# A nanobody against the molybdopterin synthase sulfur carrier subunit

The target is the molybdopterin synthase sulfur carrier subunit from Bacteroidota.

Target sequence: MEIKYFGEIAEKTNKTNESISMEKQSLFELISYLENEYNILTKDIQIAVNHNLVSKDIDISFEDKDEVAILSPFAGG

Starting nanobody, numbered sequentially like the target: QVQLQESGGGLVQAGGSLRLSCAASGSISGLLRMDWDRQAPGKQRELVATIGNNGDIYYADSVKGRFTISRDNAKNTVYLQMNSLKPEDTAVYYCNALEFTPDDDLVNYWGQGTQVTVSS

Predicted structure:
């Protein structure tokens, strides 16, 4: 799956995008990946799927065509 | 191109209330989030409240329980209800919108600000 990083998140990951392979393409697996790989905490991000913010409390499955973006909850994203 | 117009600022006594409005107009591709920020003299701009296109809401700790952000059903206008105002709430309040462009870039738009002055 393709992930885009914006603003402060792009600075923390030192990249603007990433292609990752996960056996289960899910929101909760993505959140775990970000914490384990970059030490990025759930409270410090917002997640958009196809230009819509999603709740971080409900797991969802991603499709291969989904656009996934990680941004900051602060001004400037 | 998104334009933001704030209104509702003014002078109010401590303990009073004001309601700010922010109308978004122009070529809107897909607003992701709308925020209220503020900047007091000699201080850095700070987040006050945010409302996402999914309806999620966040408040700064300094305003929790006193301020309420809301959006009308068309989602092109957001409001900030400010109750129990204190002199330390004195600032210029800015509306800010975050949207994705058609090219998947994330852009920020700011209004010109509205002054809120709380007298003791």
């Amino acid at each position: 799956m393709e992930i885009k990083y914006f603003g402060e998140i792009a600075e923390k990951t030192n990249k603007t995008n990433e292609s990752i392979s996960m056996e289960k393409q899910s929101l909760f697996e993505l959140i775990s990946y970000l914490e384990n790989e970059y030490n990025i905490l759930t409270k410090d991000i917002q997640i958009a799927v196809n230009h819509n913010l999603v709740s971080k409390d409900i797991d969802i499955s991603f499709e291969d065509k989904d656009e996934v973006a990680i941004l900051s909850p602060f001004a400037g994203g | 191109q998104v334009q933001l117009q704030e209104s509702g600022g003014g002078l109010v006594q401590a303990g009073g209330s004001l309601r700010l409005s922010c109308a978004a107009s122009g070529s809107i591709s897909g607003l992701l989030r709308m925020d209220w920020d503020r900047q007091a003299p000699g201080k850095q701009r700070e987040l006050v409240a945010t409302i996402g296109n999914n309806g999620d809401i966040y408040y700064a700790d300094s305003v929790k329980g006193r301020f309420t952000i809301s959006r009308d059903n068309a989602k092109n206008t957001v409001y900030l209800q400010m109750n129990s105002l204190k002199p330390e709430d004195t600032a210029v309040y800015y509306c800010n919108a975050l949207e994705f462009t058609p090219d998947d870039d994330l852009v920020n738009y700011w209004g010109q600000g509205t002054q809120v002055t709380v007298s003791s």

All structures and binding effects described here are computed, not measured.

## Asn54→Asp

The binder's Asn54, in CDR2, rests against target Leu53. With Asn54→Asp, predicted binding goes down. Aspartate keeps that contact, while binder Arg33 loses a hydrogen bond to the backbone of target Pro73. A charge may be poorly accommodated beside the leucine.

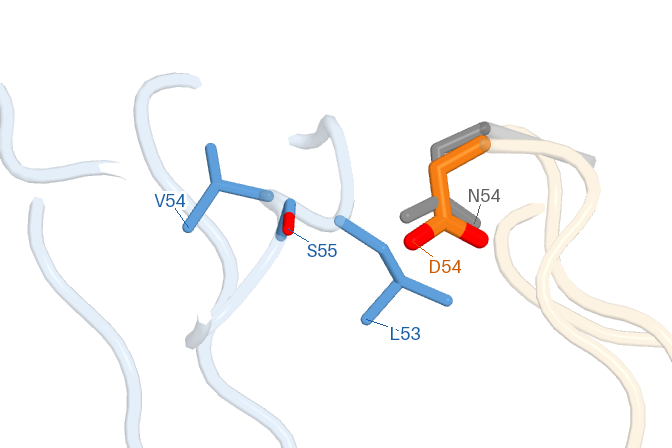
Asn54→Asp beside target Leu53, Val54 and Ser55, with the old side chain gray, the new one orange and target residues blue. These views use one predicted model apiece and draw its polar contacts as dashes; only those that persist from model to model count as bonds in the text.

## Asn53→Phe

Asn53, also in CDR2, hydrogen-bonds to target Asn52 and the backbone of target His51 and Leu53. The prediction for Asn53→Phe is weaker binding. The ring makes no lasting contact and cannot replace the amide's hydrogen bonds, which probably explains the loss.

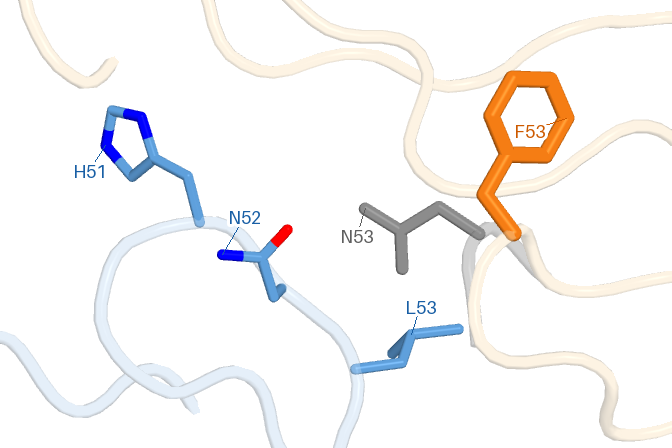
Asn53→Phe with target His51, Asn52 and Leu53.

## Tyr58→Phe and Asp104→Thr

Tyr58, in CDR2, has no stable target contact. Asp104, in CDR3, forms a salt bridge with target Lys4 and a hydrogen bond with His51, but lies near the target's negative Glu67.

Together the mutations are predicted to help, and this candidate becomes the incumbent, the design on which later mutations are made. Thr104 lies against Lys4 and hydrogen-bonds to His51 and Glu67, while binder Asp103 gains a backbone hydrogen bond to Lys4. Trading repulsion for a hydrogen bond plausibly outweighs the lost salt bridge, although Phe58, still out of contact, may contribute.

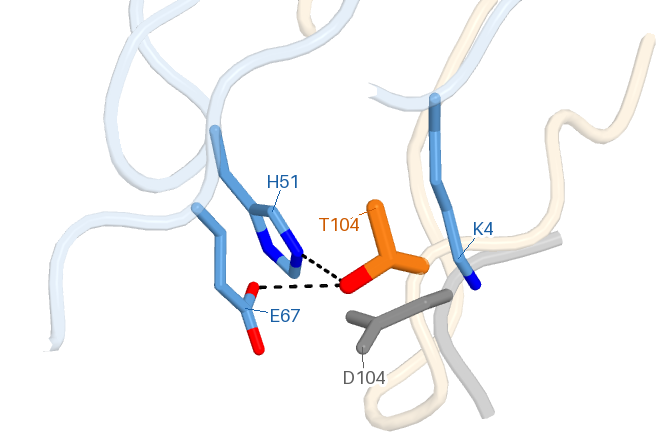
Asp104→Thr with target Lys4, His51 and Glu67.

## Thr104→Asp, Asp105→Glu and Leu106→Pro

In CDR3, Thr104 engages target Lys4, His51 and Glu67, Asp105 grazes target Phe6, and Leu106 leans on that ring. Predicted affinity falls far below the incumbent's, and no reliable complex emerges. Aspartate would restore the repulsion and proline could distort the loop, but their effects are not separated.

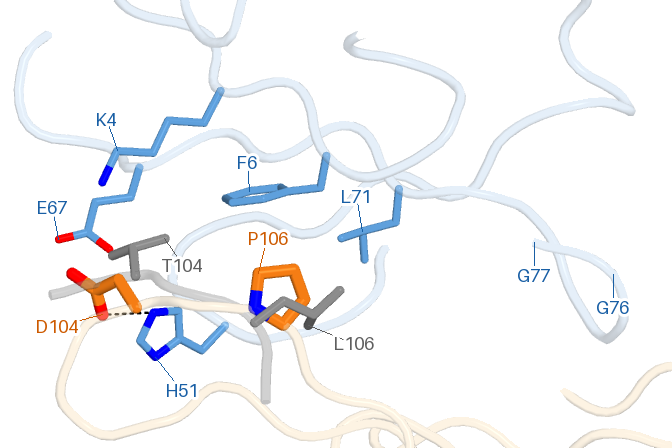
Thr104→Asp and Leu106→Pro with target residues including Lys4, Phe6, His51 and Glu67.

## Asn96→Glu, Thr101→Phe and Asp103→Asn

These CDR3 residues make light contacts: Asn96 brushes target Gly76, Thr101 brushes His51, and Asp103 has its backbone bond to Lys4. Severe impairment of predicted binding follows. Glu96 makes no lasting contact, Phe101 remains marginal, and Asn103 loses the backbone bond. Binder Thr104 also loses its bonds to target His51 and Glu67, suggesting a disturbed loop.

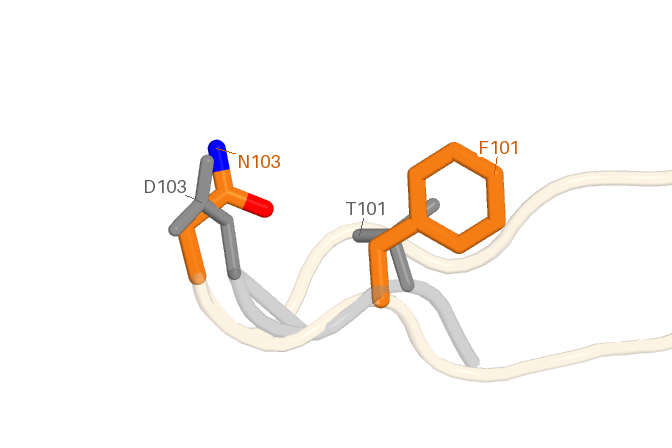
Asp103→Asn and Thr101→Phe, with no target residue close enough to draw.

## Leu32→Ser and Asn108→Asp

Leu32, in CDR1, nestles against target Asn52, Leu53 and Leu71; Asn108, in CDR3, skims target Gly76. Predicted binding drops sharply, and the binder finds no dependable position. Serine would leave a hydrophobic patch uncovered, though the added charge may also matter.

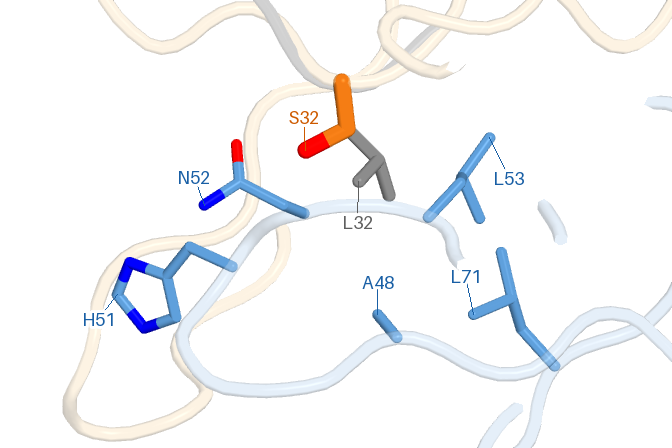
Leu32→Ser, overlaid on the incumbent's pose, with target residues including Asn52, Leu53 and Leu71.

## Gly52→Asp, Leu98→Ile and Phe100→Gln

Gly52, in CDR2, grazes target Leu53, and Leu98, in CDR3, grazes target Leu71, Gly76 and Gly77. Phe100 sits among target Phe6, Ala48, His51 and Ala69. The computed verdict is much worse, with no credible binding mode. Removing the ring from a largely nonpolar site is a likely cause, but is not tested alone.

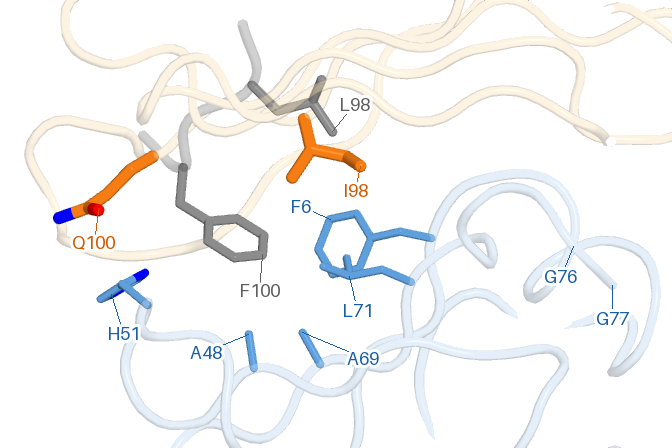
Phe100→Gln and Leu98→Ile with target residues including Phe6, Ala48, His51, Ala69 and Leu71.

## Asn53→Ile and Thr104→Tyr

Asn53 hydrogen-bonds to the target's His51–Leu53 loop, and Thr104 to target His51 and Glu67. This pair is predicted to hurt binding badly, leaving the complex uncertain. Isoleucine has no side-chain hydrogen bonds to offer, and tyrosine may be too large for threonine's place.

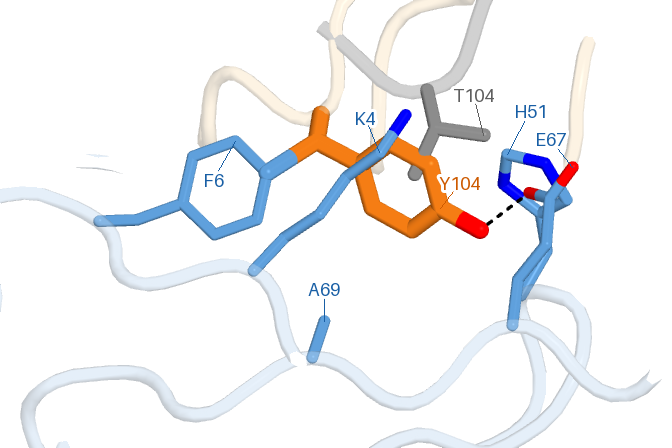
Thr104→Tyr with target residues including Lys4, His51 and Glu67.

## Thr50→Asn

Thr50, in CDR2, makes no persistent contact. For this candidate, predicted affinity rises, and it becomes the incumbent. Asn50 hydrogen-bonds to target Gln46 and the backbone of Pro73, and binder Phe58 now meets target Phe74. The longer amide apparently reaches partners that threonine cannot.

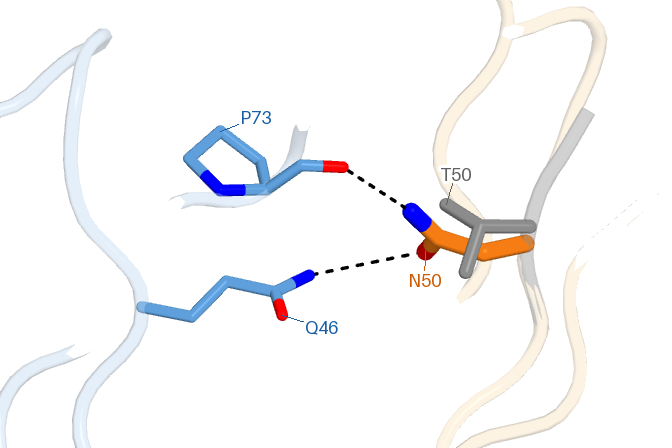
Thr50→Asn with target Gln46 and Pro73.

## Leu31→Phe, Asp56→Glu and Thr104→Ser

Leu31, in CDR1, has no regular contact, and Asp56, in CDR2, skims target Val54 and Ser55. Thr104 holds target Lys4, His51 and Glu67. The mutations have essentially no net effect on predicted binding, so the incumbent stays.

Phe31 remains out of contact, Glu56 hydrogen-bonds to Ser55, and Ser104 keeps threonine's partners while adding a backbone bond to Lys4. Binder Leu106 also reaches target Leu71. Extra contacts evidently need not improve a prediction.

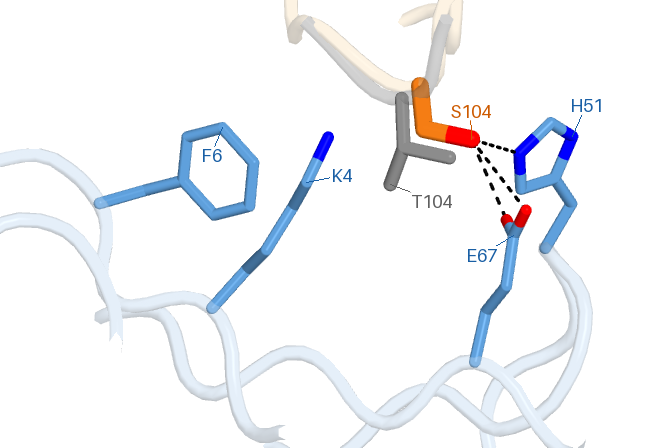
Thr104→Ser with target Lys4, Phe6, His51 and Glu67.

## Arg33→Ser

Arg33, in CDR1, lies along target Pro73 and hydrogen-bonds to Gln46 and the backbone of Ser72 and Phe74. With serine, predicted binding falls steeply and no trustworthy complex forms. Arginine's reach and multiple donors appear central, and a short hydroxyl side chain supplies neither.

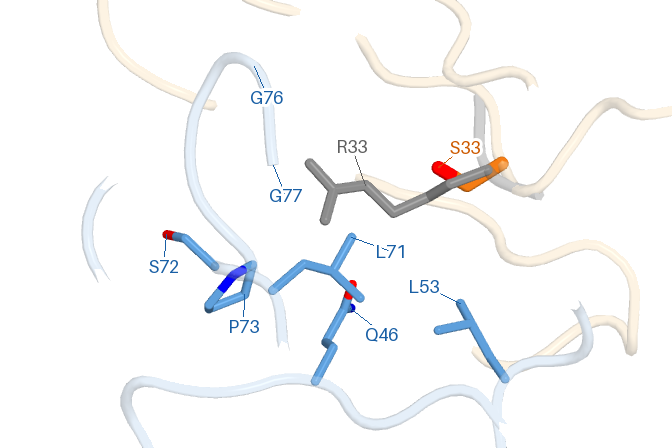
Arg33→Ser, overlaid on the incumbent's pose, with target residues including Gln46, Ser72 and Pro73.

## Gly52→Met and Asn108→Tyr

Gly52 lies just within reach of target Leu53, and in this incumbent Asn108 hydrogen-bonds to the backbone of target Gly76. The prediction is worse. Met52 contacts target Gln46 and Leu53, Tyr108 meets Ala75, and binder Leu106 and Trp110 gain contacts. These gains may not repay the loss of the Gly76 bond and of binder Phe58's contact with target Phe74.

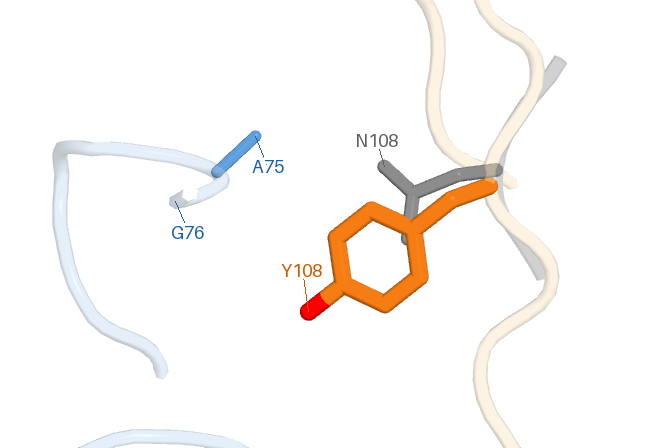
Asn108→Tyr with target Ala75 and Gly76.

## Asp56→Glu, Ile57→Thr and Glu99→Val

Asp56 skims target Val54 and Ser55, while Ile57 in CDR2 and Glu99 in CDR3 lack stable contacts. The combination helps predicted binding and becomes the incumbent. Glu56 rests against Ser55 and hydrogen-bonds to it; Thr57 and Val99 stay out of contact. The same bond appeared earlier without a net gain, so contacts alone do not explain the improvement.

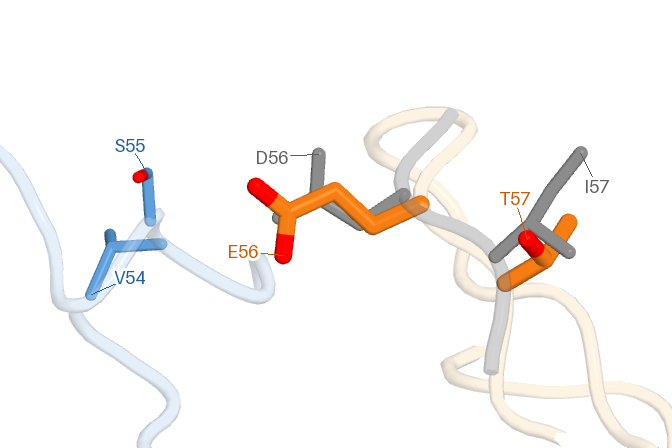
Asp56→Glu and Ile57→Thr with target Val54 and Ser55.

## Gly52→Thr and Glu56→Arg

Gly52 grazes target Leu53, and Glu56 bonds to target Ser55. Predicted affinity falls far below the incumbent's. Thr52 contacts target Leu53 and Phe74, while Arg56 abandons Ser55 and only brushes Gln46.

The binder shifts: its Ser29 reaches target His51, and its Arg33 settles against Phe74 but loses Gln46, Ser72 and Pro73. Crowding at position 52, the charge reversal or both may displace it.

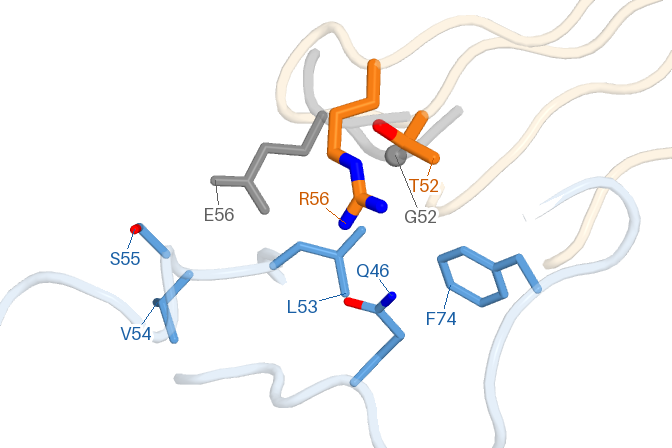
Glu56→Arg and Gly52→Thr with target residues including Gln46, Leu53, Ser55 and Phe74.

## Leu32→Tyr and Thr104→Ser

Leu32 contacts target Asn52, Leu53 and Leu71, and Thr104 contacts target Lys4, His51 and Glu67. A large impairment of predicted binding follows. Ser104 keeps those partners, and binder Phe100 gains target Leu71. Tyr32 retains both leucines but loses Asn52, hinting that its ring fits poorly.

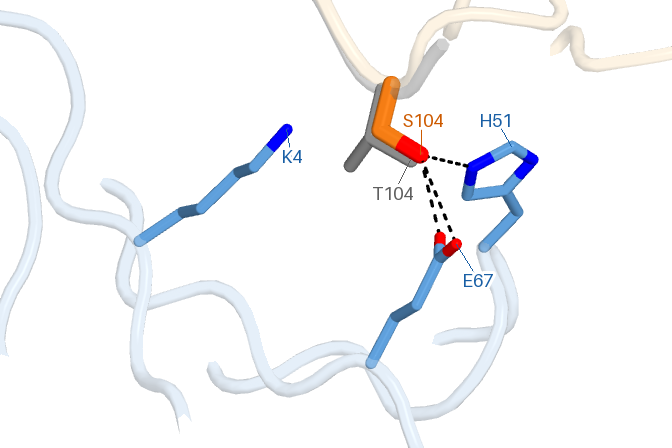
Thr104→Ser with target Lys4, His51 and Glu67.

## Thr104→Ser

Here only Thr104 changes, beside target Lys4, His51 and Glu67. Predicted binding stays about level, and threonine is retained. Serine preserves the contacts and adds a backbone bond to Lys4, suggesting that the hydroxyl matters more than the methyl group. This points to Leu32→Tyr as the cause of the preceding loss.

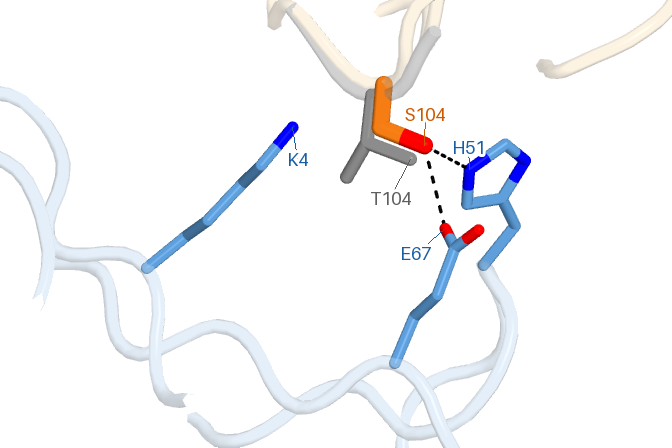
Thr104→Ser alone, with target Lys4, His51 and Glu67.

## Asn53→Asp

Asn53 hydrogen-bonds to target Asn52 and the backbone of His51 and Leu53. The computed verdict for aspartate is worse. It keeps the Asn52 and Leu53 bonds but loses His51, and binder Asn54 loses its bond to the target's Leu53 backbone. The site probably needs the amide's donor group, which aspartate, like phenylalanine, lacks.

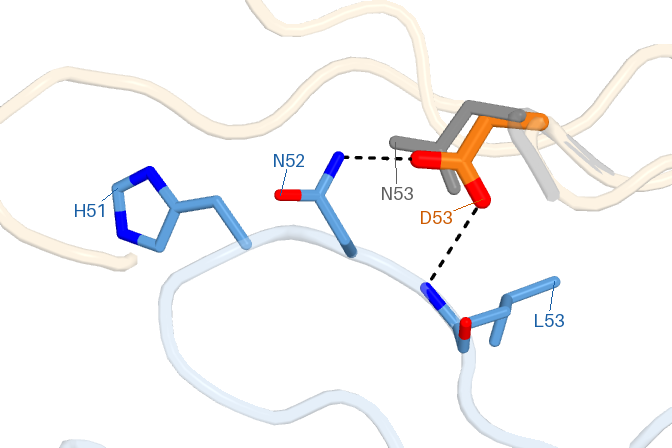
Asn53→Asp with target His51, Asn52 and Leu53.

## Arg33→Pro, Glu56→Gln and Asp105→Ile

Arg33 grips target Gln46 and Ser72–Phe74, Glu56 bonds to target Ser55, and Asp105 grazes target Phe6. These mutations are predicted to hurt greatly, and no convincing complex is found. Losing arginine could suffice, as Arg33→Ser suggests, so little can be inferred about the other two.

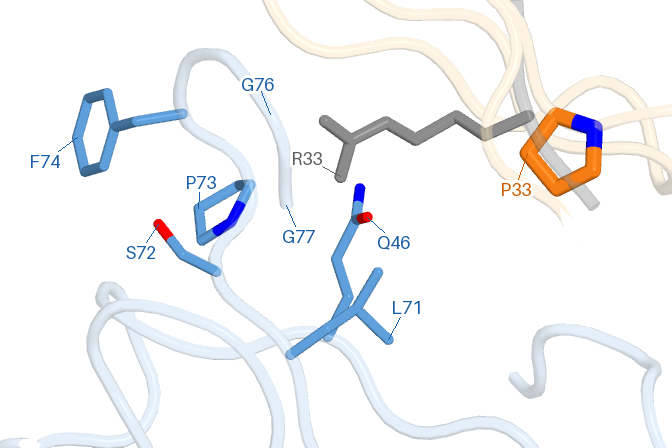
Arg33→Pro, overlaid on the incumbent's pose, with target residues including Gln46, Ser72, Pro73 and Phe74.

## The final design

The best candidate carries Thr50→Asn, Asp56→Glu, Ile57→Thr, Tyr58→Phe, Glu99→Val and Asp104→Thr. Its interface is confidently modelled, and its predicted binding is far better than the starting design's.

Final sequence: QVQLQESGGGLVQAGGSLRLSCAASGSISGLLRMDWDRQAPGKQRELVANIGNNGETFYADSVKGRFTISRDNAKNTVYLQMNSLKPEDTAVYYCNALVFTPDTDLVNYWGQGTQVTVSS

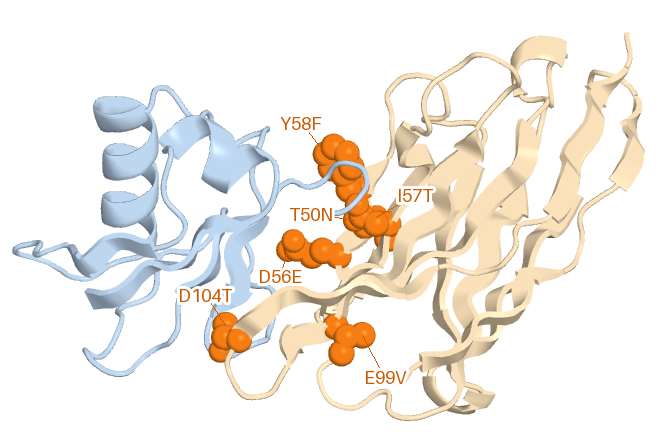
The final complex, with the target pale blue, the binder pale orange and mutated side chains as orange spheres.

## What this target wants

The predictions favor hydrogen-bonding side chains matched to the target's loops. Binder Arg33 and Asn50 serve target Gln46 and the Ser72–Phe74 backbone, while neutral amides at binder positions 53 and 54 serve the His51–Leu53 loop. At position 104, threonine or serine suits target His51 and Glu67. Glu56 reaches target Ser55, though its own benefit is unproven.

They also favor keeping the nonpolar contacts: binder Leu32 against target Leu53 and Leu71, Phe100 and Leu106 around target Phe6, and Leu47 and Phe58 against target Phe74.

The predictions argue against replacing the binder's Arg33 or Asn53, putting aspartate at 54, or swapping Leu32 for a small polar or large aromatic residue. On weaker evidence from combined mutations, they discourage enlarging Gly52, removing the ring at 100, placing an acid near target Glu67, and disturbing the CDR3 residues around position 104.